# Side-chain changes in an antibody Fv modelled against a Bacillota cupin

The target is a cupin from Bacillota, possibly one domain of a larger protein. The site comprises several β-strands and adjoining loops, with a mixture of hydrophobic, polar and charged side chains.

Target sequence: MSIEPEVTIARKKDGLRLTSSNDVFVVEPLFQTHGSMEFYRGYIQPLGQYFSEAHQHGVIEYVTVMAGRLTVEVDGNTYHLDEHDSIRFRADRSHKYVNPSETLTILHFVISYNNR

Starting Fv: VH: DVQLQESGPSLVKPSQTLSLTCSVTGDSITSDFWSWIRKFPGNRLEYMGYVTYTGAAAYNPSLKSRISITRDTSKNQYYLDLNSVTTEDTATYYCANFNFDYWGQGTLVTVSA VL: DIVLTQSPATLSVTPGNSVSLSCRASQSVKSALHWYQQKSHESPRLLIKYASSRVSGIPSRFSGSGSGTDFTLSINSVETEDFGMYFCQQGFSNPYTFGGGTKLEIK

All structures and binding effects described here are computed, not measured. Numbering is sequential along each chain and follows no antibody scheme. Binder residues are labelled VH or VL, and each round modifies the current lead, initially the starting Fv.

## Round 1: VL G91K

VL G91, in CDR-L3, only grazes target K96. The change is flagged as probably binding far more loosely than the current lead and is discarded. No reliable complex emerges, plausibly because the new lysine crowds target K96 and repels its positive charge.

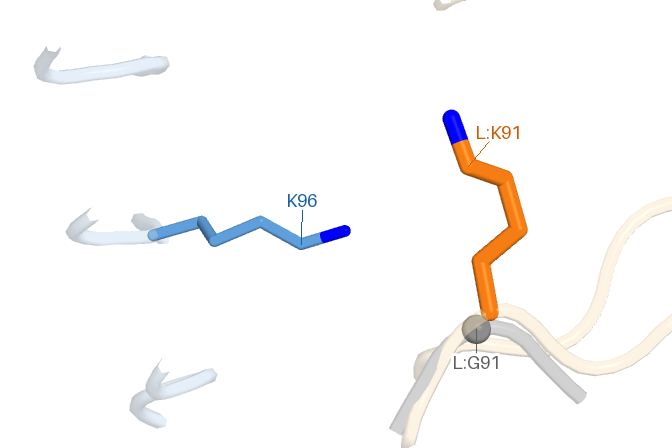
VL G91K near target K96, with the old side chain gray, the new one orange and target residues blue. Here and below, any dashes link polar atoms that lie close in one sampled model; a bond that most other predictions lack is treated as absent in the text.

## Round 2: VL S31L

VL S31, in CDR-L1, hydrogen-bonds through its backbone to target E53. Engineered into the current lead, leucine is predicted to loosen binding and is dropped. It loses that bond and merely brushes target F51 and S94, while VH F98 leaves target V98. A branched hydrophobic side chain seems ill-suited to this partly polar spot.

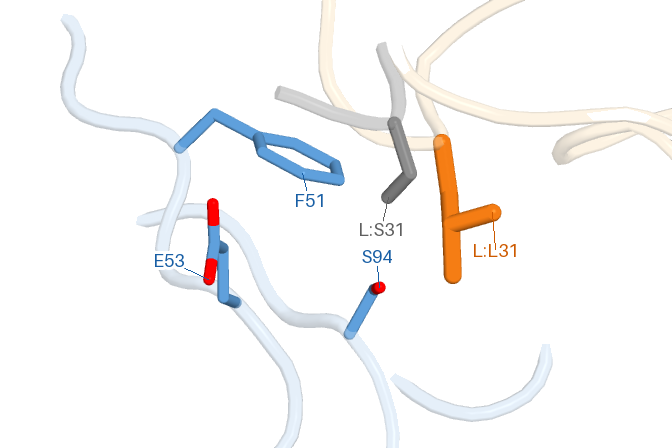
VL S31L with target F51, E53 and S94.

## Round 3: VL Y50S

VL Y50, in CDR-L2, lies against target F51 and hydrogen-bonds to target E73. Serine leaves predicted affinity about unchanged, so tyrosine stays. The smaller residue only skims target S94. New contacts may compensate: VH T54 meets target R69, and VL K30 bonds to the backbone of target F51.

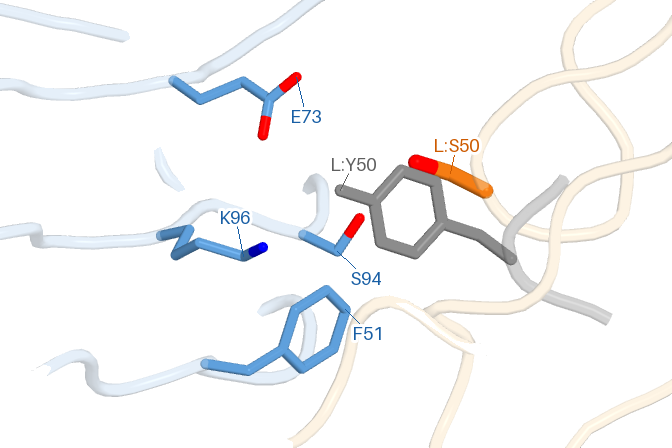
VL Y50S with target F51, E73, S94 and K96.

## Round 4: VH Y53N/F98W

VH Y53, in CDR-H2, rests on target H80 and P100, and VH F98, in CDR-H3, on target V98. The variant has higher predicted affinity and becomes the current lead.

VH N53 keeps contact with target H80 and adds a hydrogen bond to it. VH W98 lies against target Q49, and VH T54 reaches target R69. Either the new polar bond or the larger ring could account for the gain.

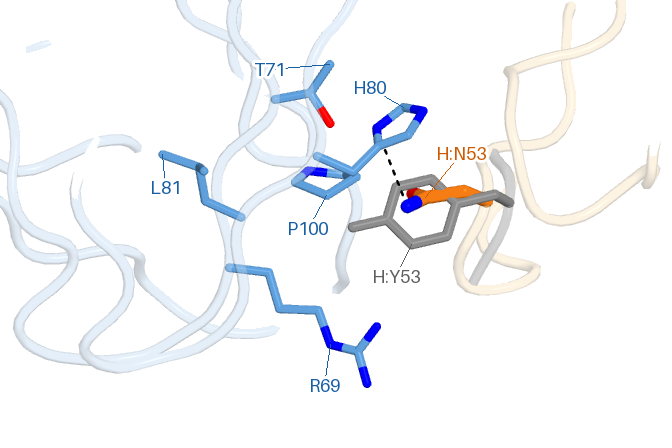
VH Y53N with target R69, T71, H80, L81 and P100.

## Round 5: VH A58L/N99T and VL S31N

VH A58 scarcely reaches target L47, VH N99 hydrogen-bonds to target E73 and T78, and VL S31 bonds to target E53 and S94. The model leaves the interface about as strong as before, and the changes are not kept.

VH L58 makes only marginal contact, and VH T99 loses both bonds. VL N31 keeps the backbone bond to target E53 and the bond to target S94. VH W98 shifts from target Q49 to E73 and T78, perhaps replacing what VH N99 supplied.

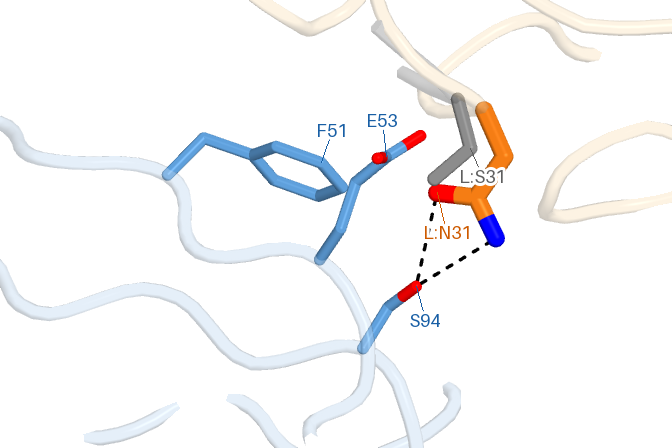
VL S31N with target F51, E53 and S94.

## Round 6: VL A32T/Y50N

VL A32 and Y50 both sit against target F51, and the tyrosine also contacts and hydrogen-bonds to target E73. The pair is flagged as probably binding far more loosely and is discarded. It yields no dependable pose. Since serine is tolerated at VL 50, suspicion falls on the branched threonine crowding target F51, though it is not tested alone.

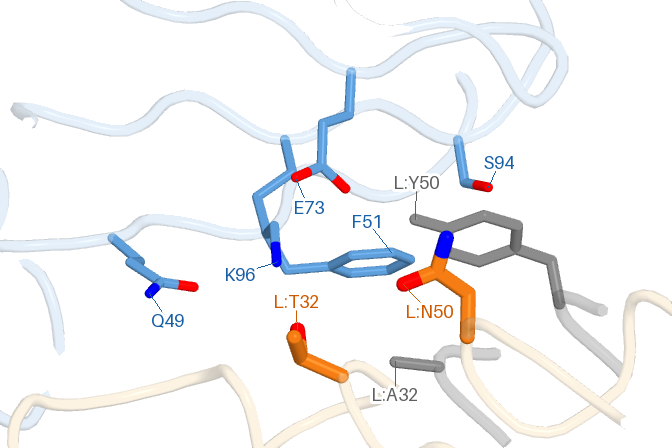
VL A32T/Y50N with target Q49, F51, E73, S94 and K96.

## Round 7: VH F33N/A57Y and VL Y50L

VH F33, in CDR-H1, covers target T71, H80, V98 and P100. VH A57 grazes target L47, and VL Y50 engages target F51 and E73. Introduced together, the changes greatly loosen predicted binding, and the current lead stands. The model cannot place the variant with confidence. Losing the VH F33 ring is a likely cause, but the other two changes may contribute.

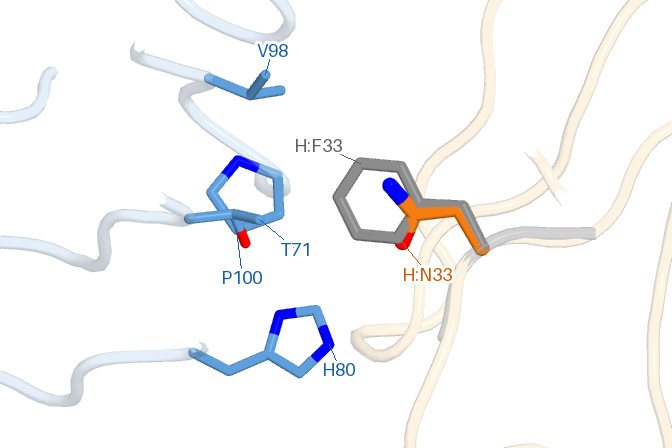
VH F33N, overlaid on the earlier design's pose, with target T71, H80, V98 and P100.

## Round 8: VH T54I

VH T54, in CDR-H2, contacts target R69 and P100 and hydrogen-bonds to the proline's backbone. Isoleucine raises predicted affinity and is carried forward.

It gives up the bond but packs against target R69, P100 and S101. VH W98 moves from target Q49 to K96 and V98, and VL K30 bonds to the backbone of target F51. Covering the proline and the arginine's aliphatic stem apparently outweighs the lost hydroxyl.

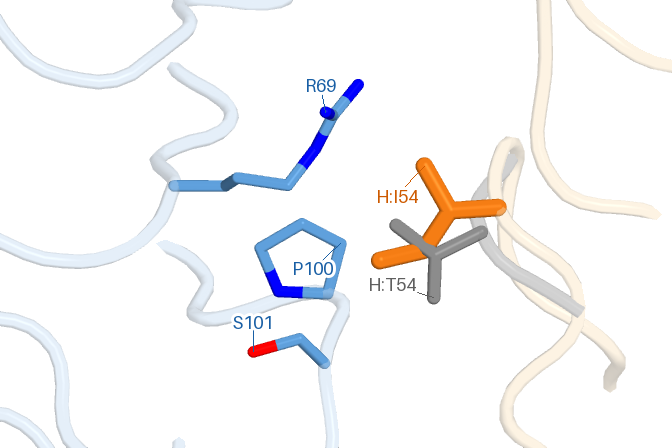
VH T54I with target R69, P100 and S101.

## Round 9: VL S31N/Y50N/G91D

VL S31 bonds to target E53 and S94, VL Y50 engages target F51 and E73, and the VL G91 backbone bonds to target K96. The variant's computed affinity is similar to that of the current lead, which is retained.

VL D91 adds a salt bridge to target K96 but lies near the like-charged target E73. VL N31 gains target F51 and loses S94, while VL N50 hardly reaches either. Gains and losses may cancel. Tolerance of VL N50 here again implicates VL A32T in round 6.

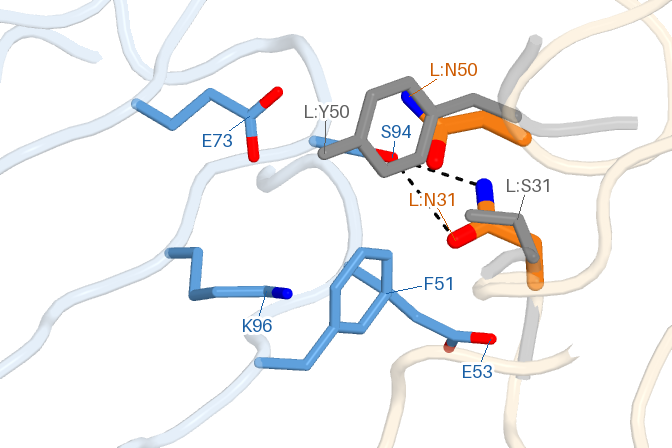
VL S31N/Y50N with target F51, E53, E73, S94 and K96.

## Round 10: VH F33V

VH F33 spans target T71, H80, V98 and P100. According to the model, valine greatly weakens the interface, so phenylalanine stays. VH V33 holds no persistent contact with the target. Hydrophobicity alone appears insufficient on a patch that needs the ring's reach and breadth.

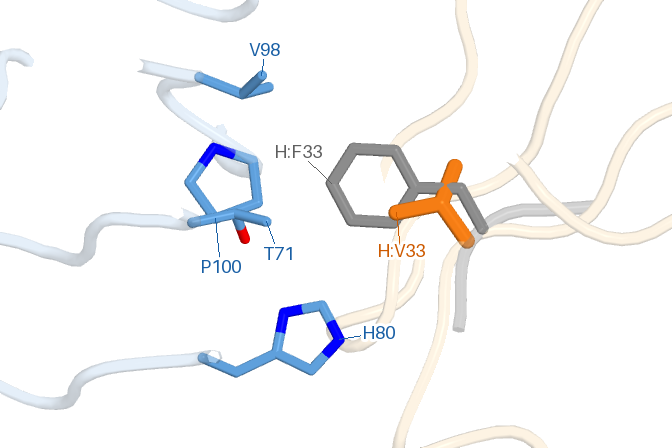
VH F33V with target T71, H80, V98 and P100.

## Round 11: VH A58L and VL S31N

VH A58 lightly touches target L47, and VL S31 bonds to target E53 and S94. The pair is probably indistinguishable from the current lead in binding and is set aside.

VH L58 now packs against target L47. VL N31 meets target F51 and keeps its bond to S94 but not E53. Target Q49 exchanges a bond from VH Y50 for one from the VL F92 backbone, suggesting an even trade overall.

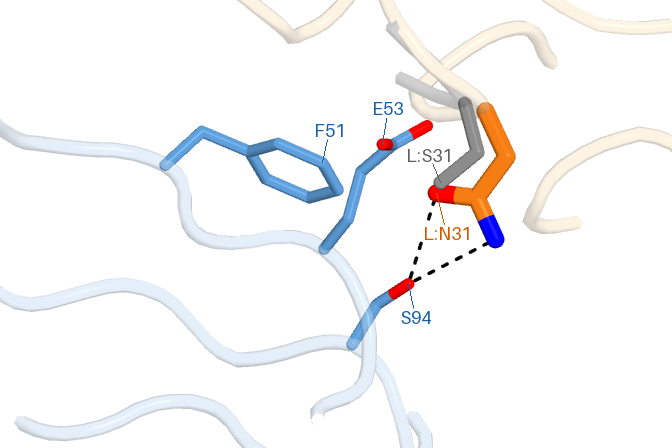
VL S31N with target F51, E53 and S94.

## Round 12: VH N99T and VL S31N/G91D

VH N99 bonds to target E73 and T78, VL S31 to target E53 and S94, and the VL G91 backbone to target K96. Built into the current lead, these changes tighten predicted binding, and all three are kept.

VH T99 only brushes target E73, while VL N31 still bonds to target E53 and S94. VL D91 forms the salt bridge with target K96, despite nearby E73. Unlike in round 9, VL Y50 remains, and it gains contact with target S94. The salt bridge may pay off in this setting, but no change is isolated.

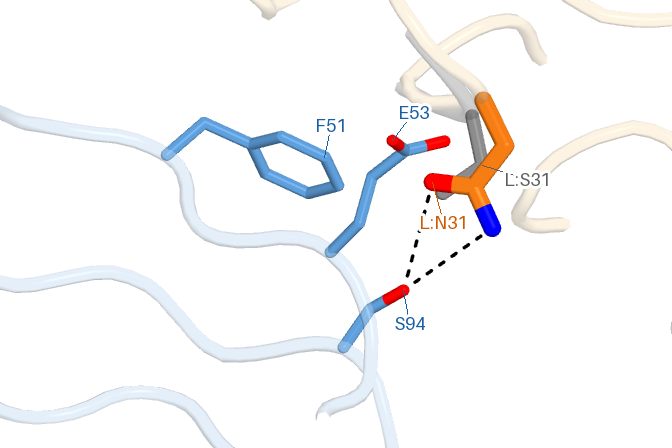
VL S31N with target F51, E53 and S94.

## Round 13: VH A58L/D101Q

VH A58 now contacts target L47, whereas VH D101, in CDR-H3, has no lasting target contact. Together the changes raise predicted affinity, giving a new current lead.

VH L58 packs against target L47, and VH Q101 makes no stable contact. VH W98 gains packing with target T78, and the VL D91 and F92 backbones replace VH Y50 in bonding to target Q49. VL D91 is no longer close to target E73. Because VH A58L brings no gain in two earlier combinations, removing the negative charge may help indirectly, though the credit cannot be divided.

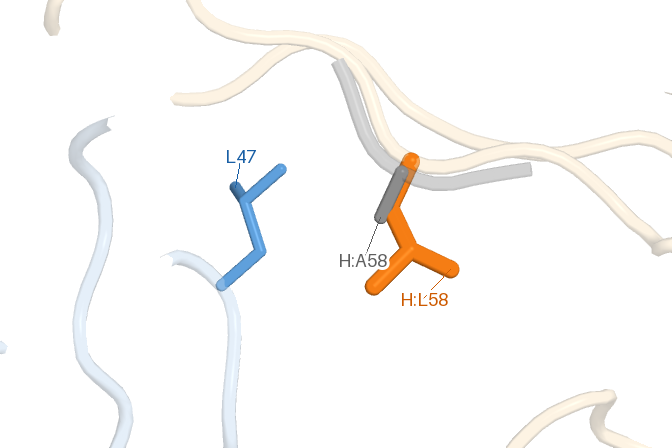
VH A58L with target L47.

## Round 14: VH D32K and VL N94S

VH D32 skirts target T78 and H80, and VL N94 hydrogen-bonds to target Q49. The variant has lower predicted affinity and is dropped.

VH K32 only grazes target H80, and VL S94 seems too short to keep the bond. VH W98 loses target T78, VH A56 loses target E102, and VL D91 again nears target E73. Either change could be responsible.

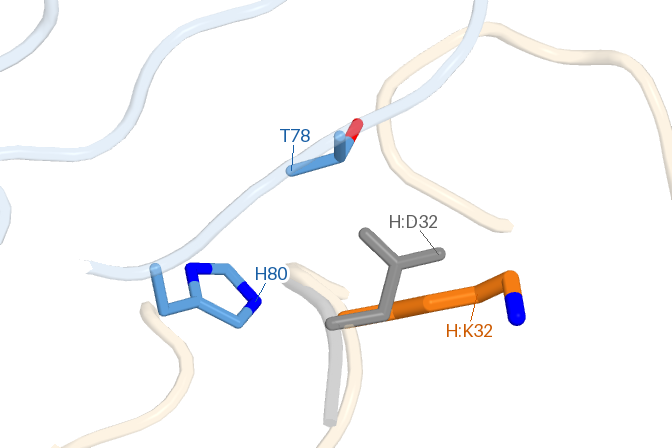
VH D32K with target T78 and H80.

## Round 15: VH I54F

VH I54 fits against target R69, P100 and S101. In the model, phenylalanine weakens the interface, and isoleucine is retained. The ring keeps target R69 and P100 but loses S101, although VH A56 gains target L47. A branched aliphatic shape seems to fit this loop better than a larger, flat one.

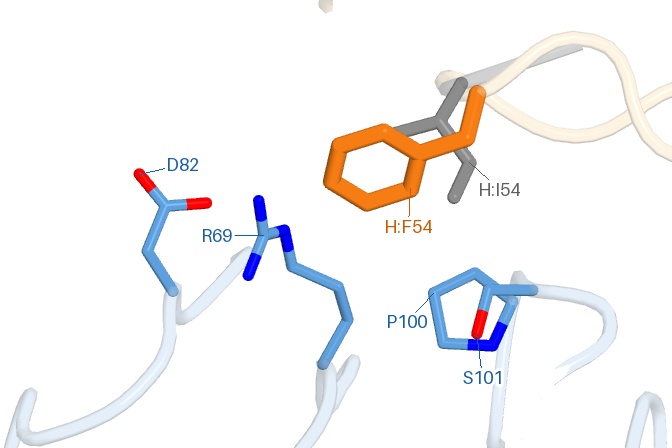
VH I54F with target R69, D82, P100 and S101.

## Round 16: VH W98F and VL K30Y/D91S

VH W98 covers target E73, T78, K96 and V98 and hydrogen-bonds to T78. VL K30 lies on target F51 and E53. VL D91 makes the salt bridge to target K96 and backbone bonds to target Q49 and K96. The combination is flagged as probably binding more loosely and is not adopted.

VH F98 makes only glancing contacts, and VL S91 keeps just the backbone bond to target K96. VL Y30 preserves the lysine's contacts, so loss of the indole, the salt bridge or both is the likelier cause.

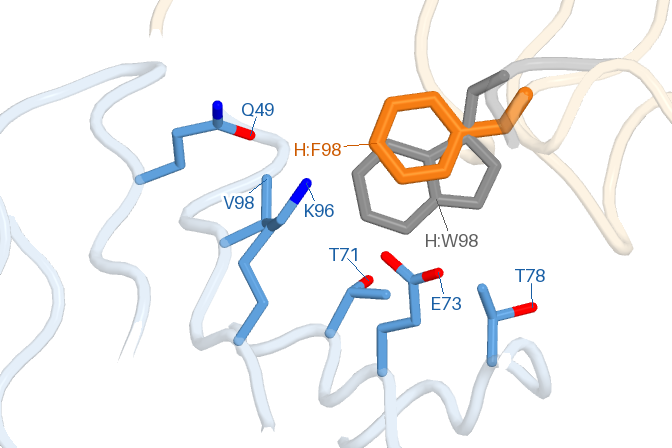
VH W98F with target Q49, T71, E73, T78, K96 and V98.

## Round 17: VL F92G

VL F92 rests on target F51 and bonds through its backbone to target Q49. Engineered into the current lead, glycine roughly preserves predicted binding and is not carried forward. The backbone bond survives while the ring contact disappears, suggesting that the ring adds little.

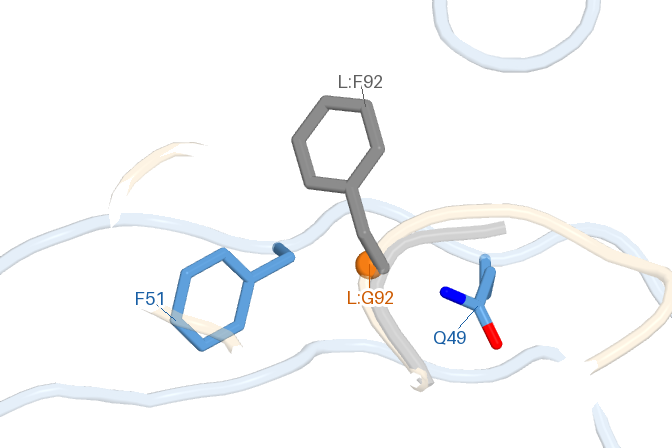
VL F92G with target Q49 and F51.

## The resulting design and the target's preferences

The best design is that of round 13, carrying VH Y53N/T54I/A58L/F98W/N99T/D101Q and VL S31N/G91D. It has a confidently modelled interface and is predicted to bind far better than the starting Fv.

Final Fv: VH: DVQLQESGPSLVKPSQTLSLTCSVTGDSITSDFWSWIRKFPGNRLEYMGYVTNIGAALYNPSLKSRISITRDTSKNQYYLDLNSVTTEDTATYYCANWTFQYWGQGTLVTVSA VL: DIVLTQSPATLSVTPGNSVSLSCRASQSVKNALHWYQQKSHESPRLLIKYASSRVSGIPSRFSGSGSGTDFTLSINSVETEDFGMYFCQQDFSNPYTFGGGTKLEIK

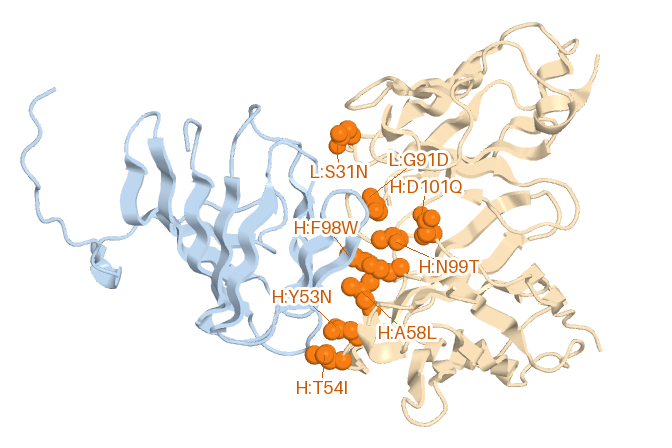
The final complex, with the target pale blue, the binder pale orange and side chains that differ from the start as orange spheres.

The predictions most clearly favor an aromatic ring at VH 33, over target T71, H80, V98 and P100, and isoleucine at VH 54, against target R69, P100 and S101. With support only from combined changes, they also favor tryptophan at VH 98 across the target strands, asparagine at VH 53 bonding to target H80, and aspartate at VL 91 paired with target K96. Asparagines at VL 31 and 94 supply hydrogen bonds to target S94 and Q49, and leucine at VH 58 meets target L47. The rings at VL 50 and 92 each appear dispensable in the designs tested.

The predictions disfavor a small side chain at VH 33, phenylalanine at VH 54, leucine at VL 31 and a positive charge at VL 91. Less certainly, VL 32 is best kept small beside target F51.